# Nanobody design against MutT from Agathobacter

Target, DNA mismatch repair protein MutT (possibly one domain of it): MEMIDIYDKNRRSTGMQLPRKTKLQPGQFMLYVLALIEGKDGKYLITQRALDKKWAAGEWEIPGGGVAAGESSHDAVIREVHEETGLDISNADIRLIDSYCNEDAESGDNYFADIYQIRTDIDLSKVVVDPHEVIDVRLATIDEIRQLHEEIGFLHYKRLCNALSAIPADQSDPS

Starting nanobody, numbered sequentially along the chain: DVQLVESGGGLVQPGGSLRLSCAASESISGLRTLAWYRQGPGEQRELVAVIMRGGDTTYADSVKGRFTISRDNAKNMVYLLMSNLRPEDTAVYYCNRNVLDPWGQGTQVTVSS

This is the structural model for those sequences.
Amino acid sequence: MEMIDIYDKNRRSTGMQLPRKTKLQPGQFMLYVLALIEGKDGKYLITQRALDKKWAAGEWEIPGGGVAAGESSHDAVIREVHEETGLDISNADIRLIDSYCNEDAESGDNYFADIYQIRTDIDLSKVVVDPHEVIDVRLATIDEIRQLHEEIGFLHYKRLCNALSAIPADQSDPS
Amino acid sequence: DVQLVESGGGLVQPGGSLRLSCAASESISGLRTLAWYRQGPGEQRELVAVIMRGGDTTYADSVKGRFTISRDNAKNMVYLLMSNLRPEDTAVYYCNRNVLDPWGQGTQVTVSS
Repeated sequence: MEMIDIYDKNRRSTGMQLPRKTKLQPGQFMLYVLALIEGKDGKYLITQRALDKKWAAGEWEIPGGGVAAGESSHDAVIREVHEETGLDISNADIRLIDSYCNEDAESGDNYFADIYQIRTDIDLSKVVVDPHEVIDVRLATIDEIRQLHEEIGFLHYKRLCNALSAIPADQSDPS
Repeated sequence: DVQLVESGGGLVQPGGSLRLSCAASESISGLRTLAWYRQGPGEQRELVAVIMRGGDTTYADSVKGRFTISRDNAKNMVYLLMSNLRPEDTAVYYCNRNVLDPWGQGTQVTVSS
């Protein structure tokens, strides 16, 4: 059973651990990570959710997931990228570019999310996914991501756009 | 661009079967994902079935257990075998790699007594 650390509204550890799928109560938060993996050509690695997922079936997203109990956010993004794509980013340029808080008291969908920018070479032929979870993988420009969001759905789209707009121009350009 | 041409639609009775075909203009062996979509009258286009290069498949809940997607890389063909058809399966069916590529004309399936 995967356990998560519980944080308060100020992102301070409470010392409590709960099973990953626990419905969080008001004032209880988990940590979540998102991996904005950018290849040399300025395109982002994105995945499409399987059709039988309970929520957001068939929608697109960037790799990510929950931070496990006793795990740092930084280590979690490395683990989640490896689990979902087979890519080892431990030696890549990994930068925290944004953090945000989501609170939904009705659903218990309460989390702090860290968005990491990861610049690395991407060989799509070496990406390995679980076909029960992911039905497509591609490299996409931000304009293609916008189109996917409009036509199907792209998880966390507005949050990703906000994060990208906060990056200074000299850091976002390929060198 | 790979052109994908749908065929095999028609009128069929409830409970019947039909096989749709999708012929590609170029090799499909390297394409990671191929899919069937459908659009009913006045409805949005929905993703129905997906087949990946390794042969793994996934289906929308509405068709799971009744539809089978397959691919024949040697013939550059994708198929959708539809069984136990229902009136709600009436739609134009499209074959595509993903929504970012141009759509073909589709093939009409009508399930009616």

All structures and effects on binding described here are estimates from a structure prediction model, and none has been measured.

## CDR3 and CDR1 contacts

Step 1, L100Y in CDR3, is computed to be unfavorable. The binder's Leu100 lies against target Arg138 and the helix residues Glu144, Gln147 and Leu148, whereas the tyrosine variant has no reliable pose. A longer, rigid ring may fit this surface less well than a compact aliphatic side chain. The starting design remains the current lead.

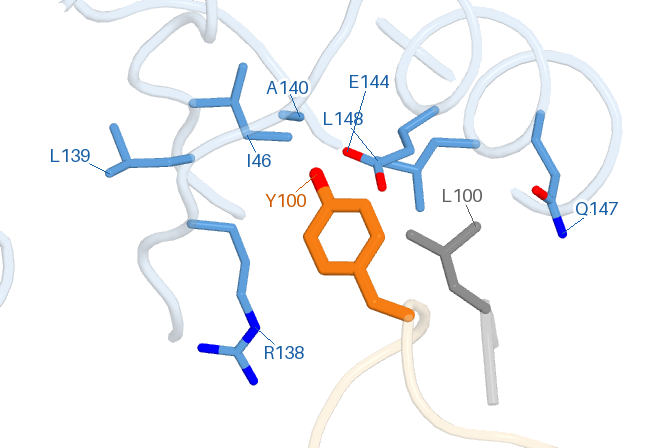
L100Y, with the old side chain in gray, the new one in orange and target residues in blue, including Arg138, Glu144, Gln147 and Leu148. Each close-up shows one of several predicted models, with close polar atoms joined by dashes; the description keeps to bonds found in a majority of the models.

Step 2, S29A in CDR1, gives a better predicted binder and becomes the current lead. Neither serine nor alanine makes a persistent contact with the target, so the contacts do not explain the gain.

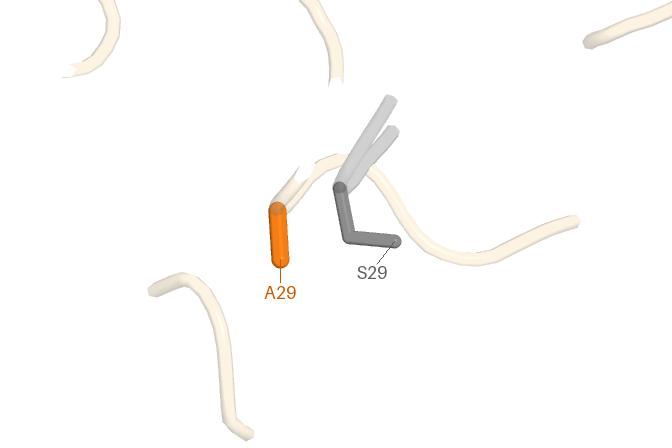
S29A, with no target residue near enough to be drawn.

In step 3, N98D in CDR3 is predicted to be harmful and is dropped. The binder's Asn98 hydrogen-bonds to target Asp136 and Arg138 and rests against the arginine. Aspartate might seem a natural partner for Arg138, but it also brings a negative charge near Asp136 and removes the amide's hydrogen-bond donor. Either could be why the model cannot place this variant with confidence.

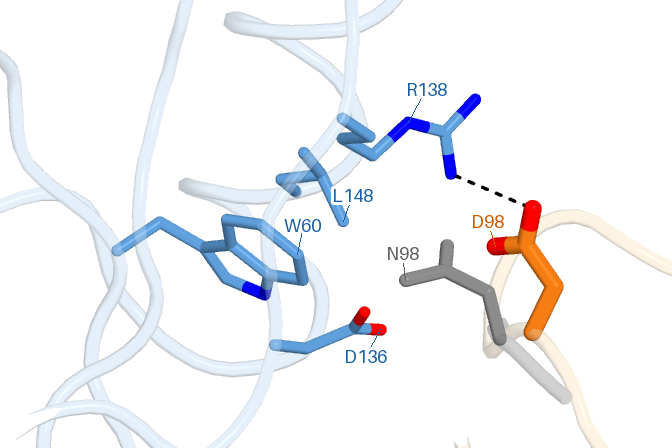
N98D beside target Trp60, Asp136, Arg138 and Leu148.

Step 4 combines T33A+D101E and yields a much poorer predicted binder, with no dependable pose. In the current lead, CDR1 Thr33 hydrogen-bonds to the backbone of target Ile135 and to Asp136, against which it also packs, while CDR3 Asp101 forms a salt bridge with target Arg138. Alanine has no hydroxyl, and glutamate holds the same charge farther out. Either change could be responsible, and neither is kept.

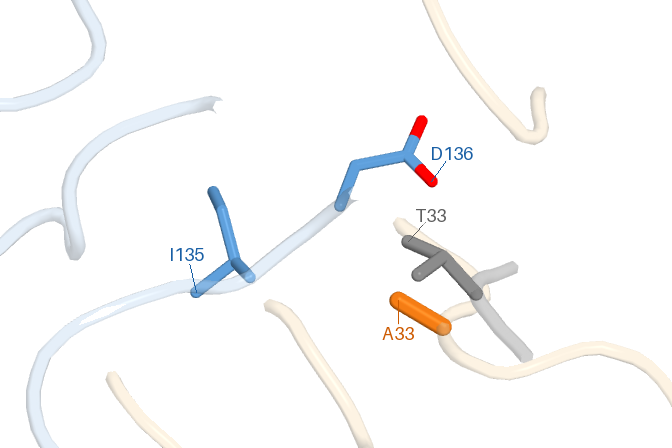
T33A beside target Ile135 and Asp136.

## CDR1 position 32 and the surrounding loops

Step 5, R32V in CDR1, is computed to be strongly unfavorable. The binder's Arg32 hydrogen-bonds to the backbone of target Leu124 and Val127 and lies against Val137. Arginine is well suited to reaching backbone carbonyls, with several donors at the end of a long chain. Valine has neither the reach nor the donors, and the variant's pose is uncertain.

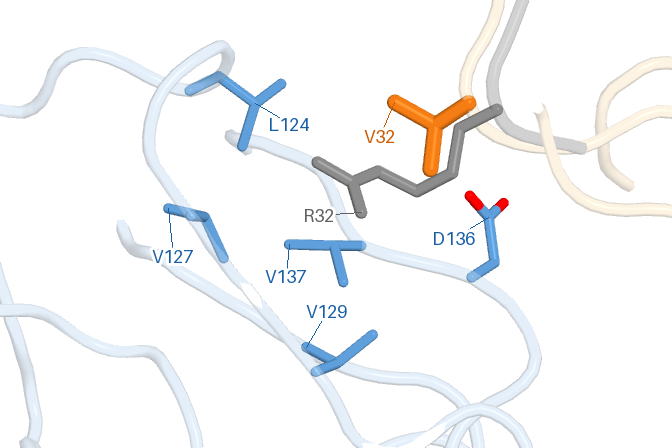
R32V among target Leu124, Val127, Val129, Asp136 and Val137.

R32L, in step 6, is also a poorer predicted binder, though by a smaller margin, and again lacks a settled pose. Leucine might preserve some contact with target Val137, but its side chain cannot form hydrogen bonds. The two results suggest that hydrophobic bulk is no substitute for the polar tip of arginine, which stays in the current lead.

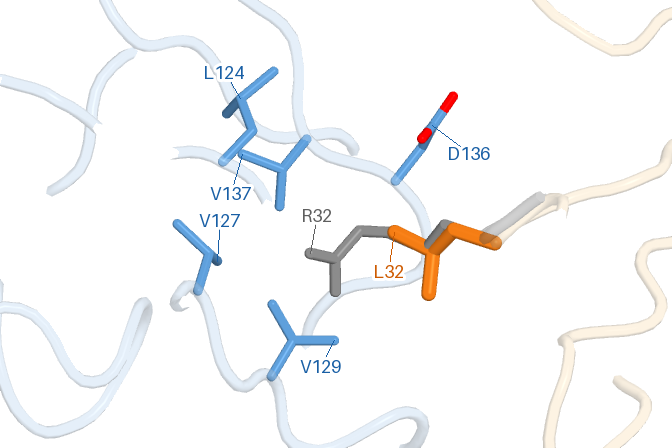
R32L among target Leu124, Val127, Val129, Asp136 and Val137.

For step 7, T33I+M52L, the predicted effect is very harmful, and no trustworthy pose emerges. Isoleucine keeps the branched shape of the binder's Thr33 but lacks the hydroxyl available for bonding at target Ile135 and Asp136. In CDR2, the flexible Met52 rests on target Pro131 and Ile135, where a shorter, branched leucine may fit differently. The pair is discarded without showing which change matters more.

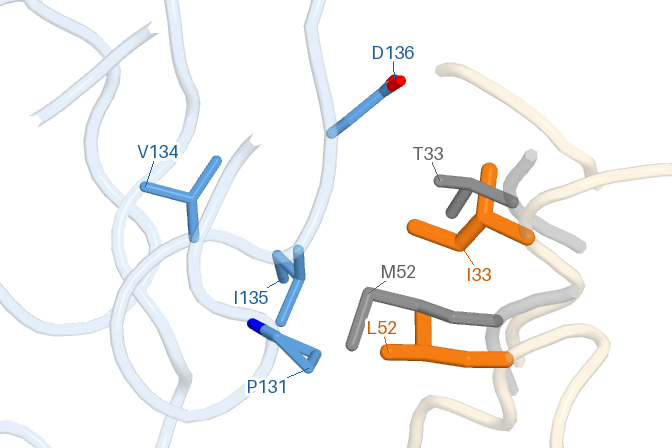
T33I+M52L near target Pro131, Val134, Ile135 and Asp136.

Step 8 applies L100Y again, now with Ala29 in the binder, and it is computed to be highly unfavorable. Leu100 still sits against target Arg138, Glu144, Gln147 and Leu148 in the current lead, and tyrosine once more leaves the complex without a reliable pose. Seeing this in both backgrounds strengthens the inference that the ring suits the site poorly.

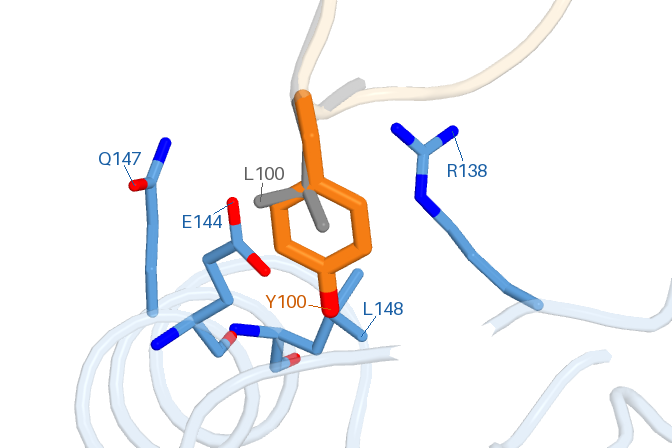
L100Y laid onto the earlier design's pose, beside target Arg138, Glu144, Gln147 and Leu148.

In step 9, Y59E in CDR2 makes a far poorer predicted binder and is set aside. The binder's Tyr59 only grazes target Leu51, so direct contact hardly explains why the pose becomes uncertain. The ring may support the nanobody's own structure, or the new negative charge may be unwelcome.

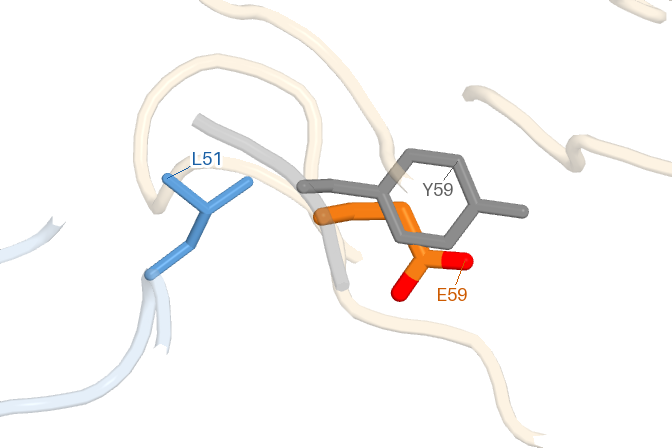
Y59E near target Leu51.

Step 10, R32G+Y59H, is predicted to be very harmful, and the variant cannot be placed convincingly. Glycine removes the whole side chain that reaches target Leu124, Val127 and Val137, while histidine alters the binder's marginal contact with target Leu51. Losing Arg32 could be enough, given steps 5 and 6, but the effect of histidine is not isolated.

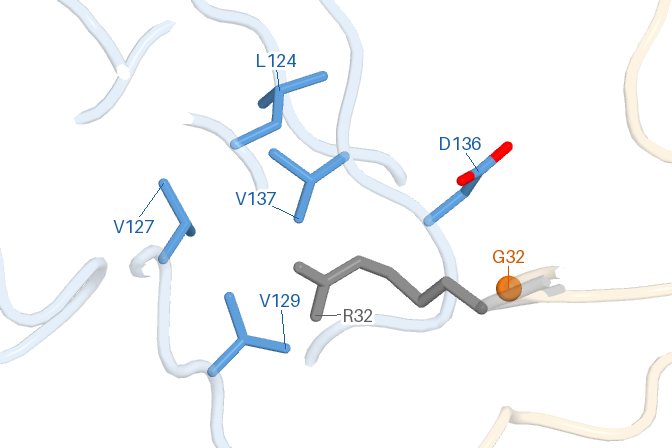
R32G laid onto the earlier design's pose, among target Leu124, Val127, Val129, Asp136 and Val137.

Step 11 pairs R32K+D56N and is computed to be strongly unfavorable, again without a secure pose. Lysine retains the positive charge at binder position 32, but its single amine may not span the backbone of target Leu124 and Val127 as a guanidinium group can. Asparagine neutralizes CDR2 Asp56, which lies against target Pro131. The loss cannot be assigned to either change alone.

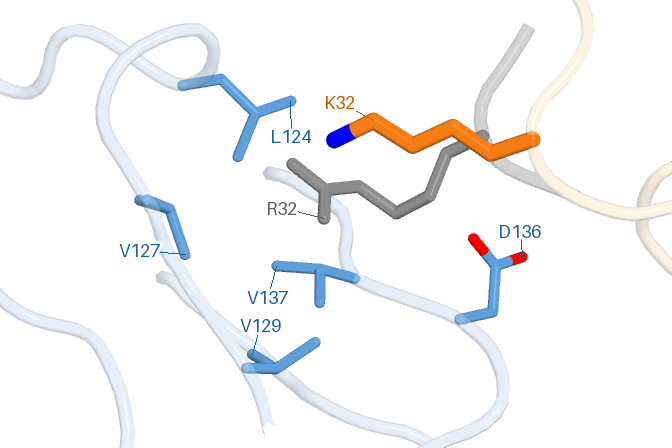
R32K among target Leu124, Val127, Val129, Asp136 and Val137.

With R32H+D56E, step 12 produces a much poorer predicted binder whose pose is likewise unresolved. Histidine can donate a hydrogen bond but is probably too short to reach the target backbone as Arg32 does. Glutamate lengthens the binder's side chain beside target Pro131, with an unknown effect of its own. The current lead still carries only S29A.

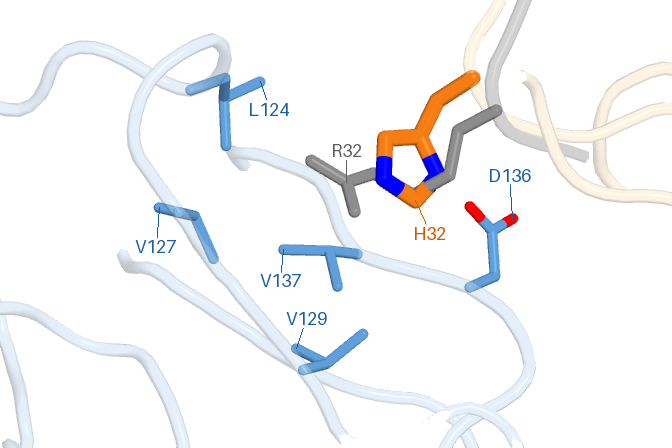
R32H among target Leu124, Val127, Val129, Asp136 and Val137.

## CDR3 beside target Arg138

Step 13, N98W, is computed to be strongly favorable and becomes the current lead. The binder gives up the hydrogen bonds from Asn98 to target Asp136 and Arg138, and Trp98 instead packs against target Trp60, Arg138 and Leu148. A broad indole ring can cover hydrophobic surface and lie along an arginine, so it probably fills a site that the small polar residues left partly empty.

Elsewhere, the binder's Leu100 loses contact with target Arg138, and framework Lys64 gains a salt bridge with target Asp52. That bridge was present in the starting design but absent from the preceding lead.

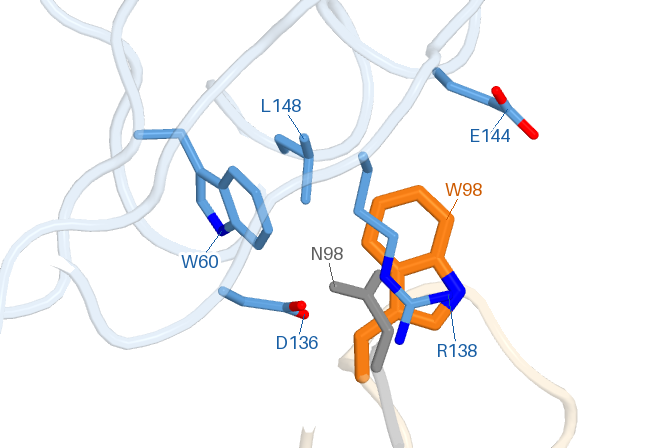
N98W beside target Trp60, Asp136, Arg138, Glu144 and Leu148.

In step 14, R97A+W98R is predicted to be very harmful and is not carried forward. The variant has no reliable pose. The binder's Arg97 hydrogen-bonds to target Arg138 through backbone, an interaction that alanine need not abolish. Arginine at position 98 removes the ring from target Trp60 and Leu148 and puts a positive charge next to Arg138. That is a plausible cause, although R97A may contribute.

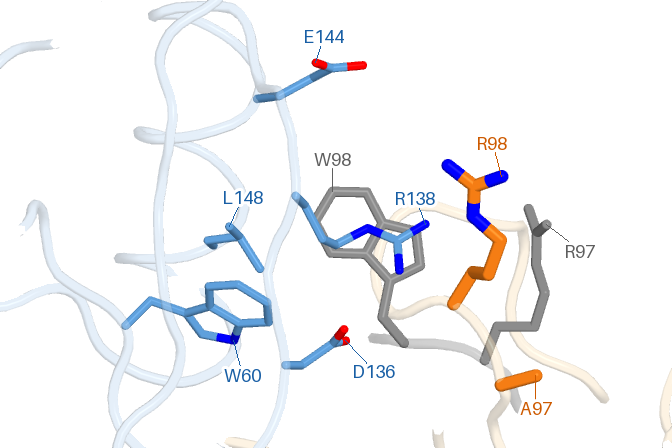
R97A+W98R near target Trp60, Asp136, Arg138, Glu144 and Leu148.

## The target's Leu51 loop and Leu148 helix

Step 15, A29S+T58N, gives a better predicted binder, and both changes enter the current lead. Binder position 29 returns to serine, still without a lasting target contact. In CDR2, Asn58 keeps the hydrogen bond that Thr58 made to the backbone of target Leu51, along with the contact with Ile135, while its other packing shifts from Leu51 to Ala50. The amide may fit this loop better, but the two changes are not separated. Alanine at position 29 is evidently dispensable in this combination.

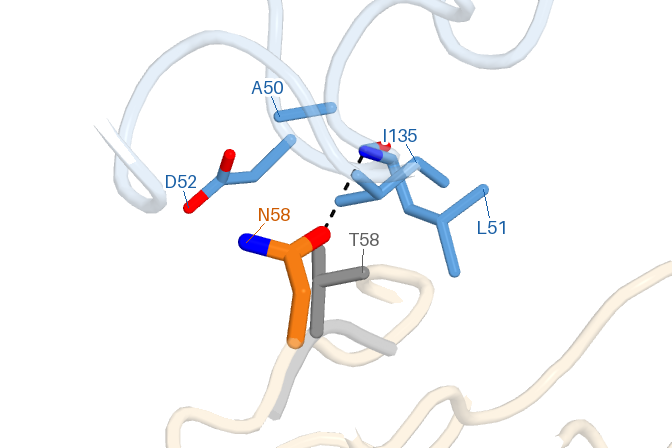
T58N beside target Ala50, Leu51, Asp52 and Ile135.

Step 16, L100W, is computed to be highly unfavorable, so leucine stays. The binder's Trp100 still contacts target Gln147 and Leu148, but exchanges Glu144 for Glu151, farther along the helix. Together with the tyrosine results, this suggests that a large aromatic side chain cannot settle where leucine does.

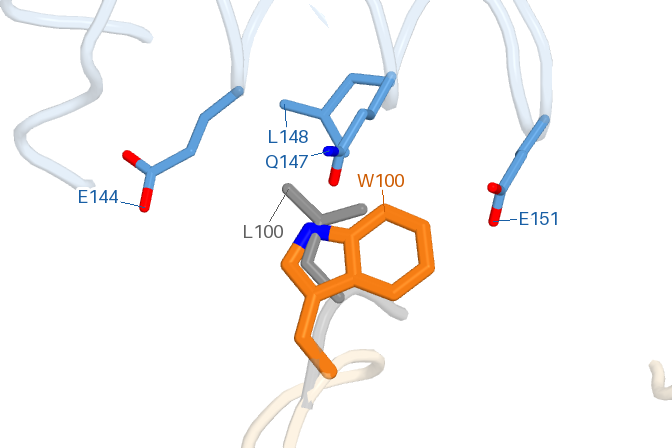
L100W along target Glu144, Gln147, Leu148 and Glu151.

N58M, in step 17, results in a far poorer predicted binder and is dropped. Methionine packs against target Ala50, Leu51 and Ile135, but loses the hydrogen bond to the Leu51 backbone that both threonine and asparagine provide. The salt bridge between binder Lys64 and target Asp52 also disappears. Extra hydrophobic contact apparently does not make up for these polar interactions.

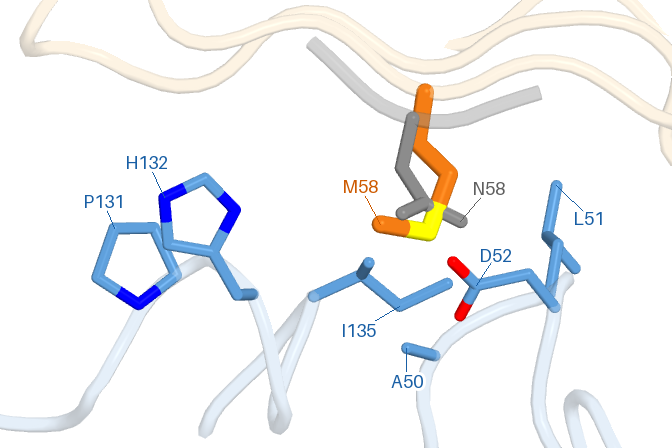
N58M near target Ala50, Leu51, Asp52, Pro131, His132 and Ile135.

## The complex as a whole

The best design is the lead from step 15, which differs from the start by T58N+N98W. It is a much better predicted binder than the starting nanobody, and its interface is modelled with confidence.

Final nanobody: DVQLVESGGGLVQPGGSLRLSCAASESISGLRTLAWYRQGPGEQRELVAVIMRGGDTNYADSVKGRFTISRDNAKNMVYLLMSNLRPEDTAVYYCNRWVLDPWGQGTQVTVSS

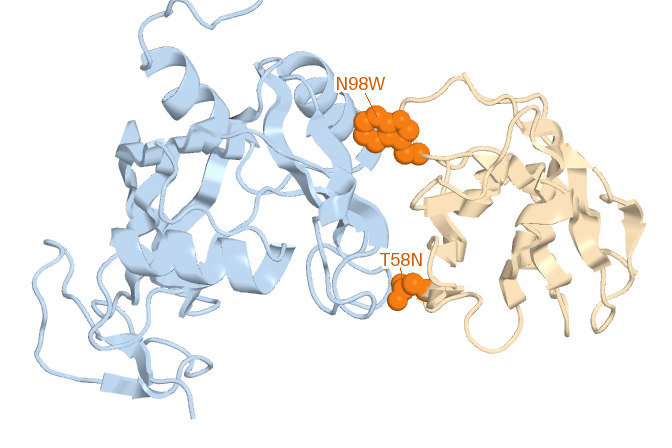
The whole final complex, with the target in pale blue, the binder in pale orange and the side chains that differ from the start as orange spheres.

## What the target wants from a binder

The predictions favor a binder that covers the target strand from Ile135 to Arg138 and grips the surfaces on either side. In CDR3, they favor a large aromatic residue at position 98, where tryptophan meets target Trp60, Arg138 and Leu148. Position 100 is better served by leucine against the neighboring helix, with binder Val99 beside it on target Ile152.

In CDR1, the preferred residue at position 32 is arginine, reaching the backbone of target Leu124 and lying on Val137. Thr33 supplies hydrogen bonds to target Ile135 and Asp136 and appears worth keeping, although it was only changed in pairs. In CDR2, position 58 favors a small polar side chain that bonds to the backbone of target Leu51. The binder's Val50, Met52 and Asp56 cover target Ile135 and Pro131, while framework Leu47 and Lys64 meet target Leu51 and Asp52. The individual importance of these five supporting residues is untested.

The predictions argue against replacing binder Arg32, and against aromatic rings at position 100, methionine at 58, glutamate at 59 and aspartate at 98. Arginine at 98 is also suspect, on the evidence of one paired change. Overall, they favor adding hydrophobic bulk where the target appears to have room, near Trp60, while preserving the hydrogen bonds to its backbone.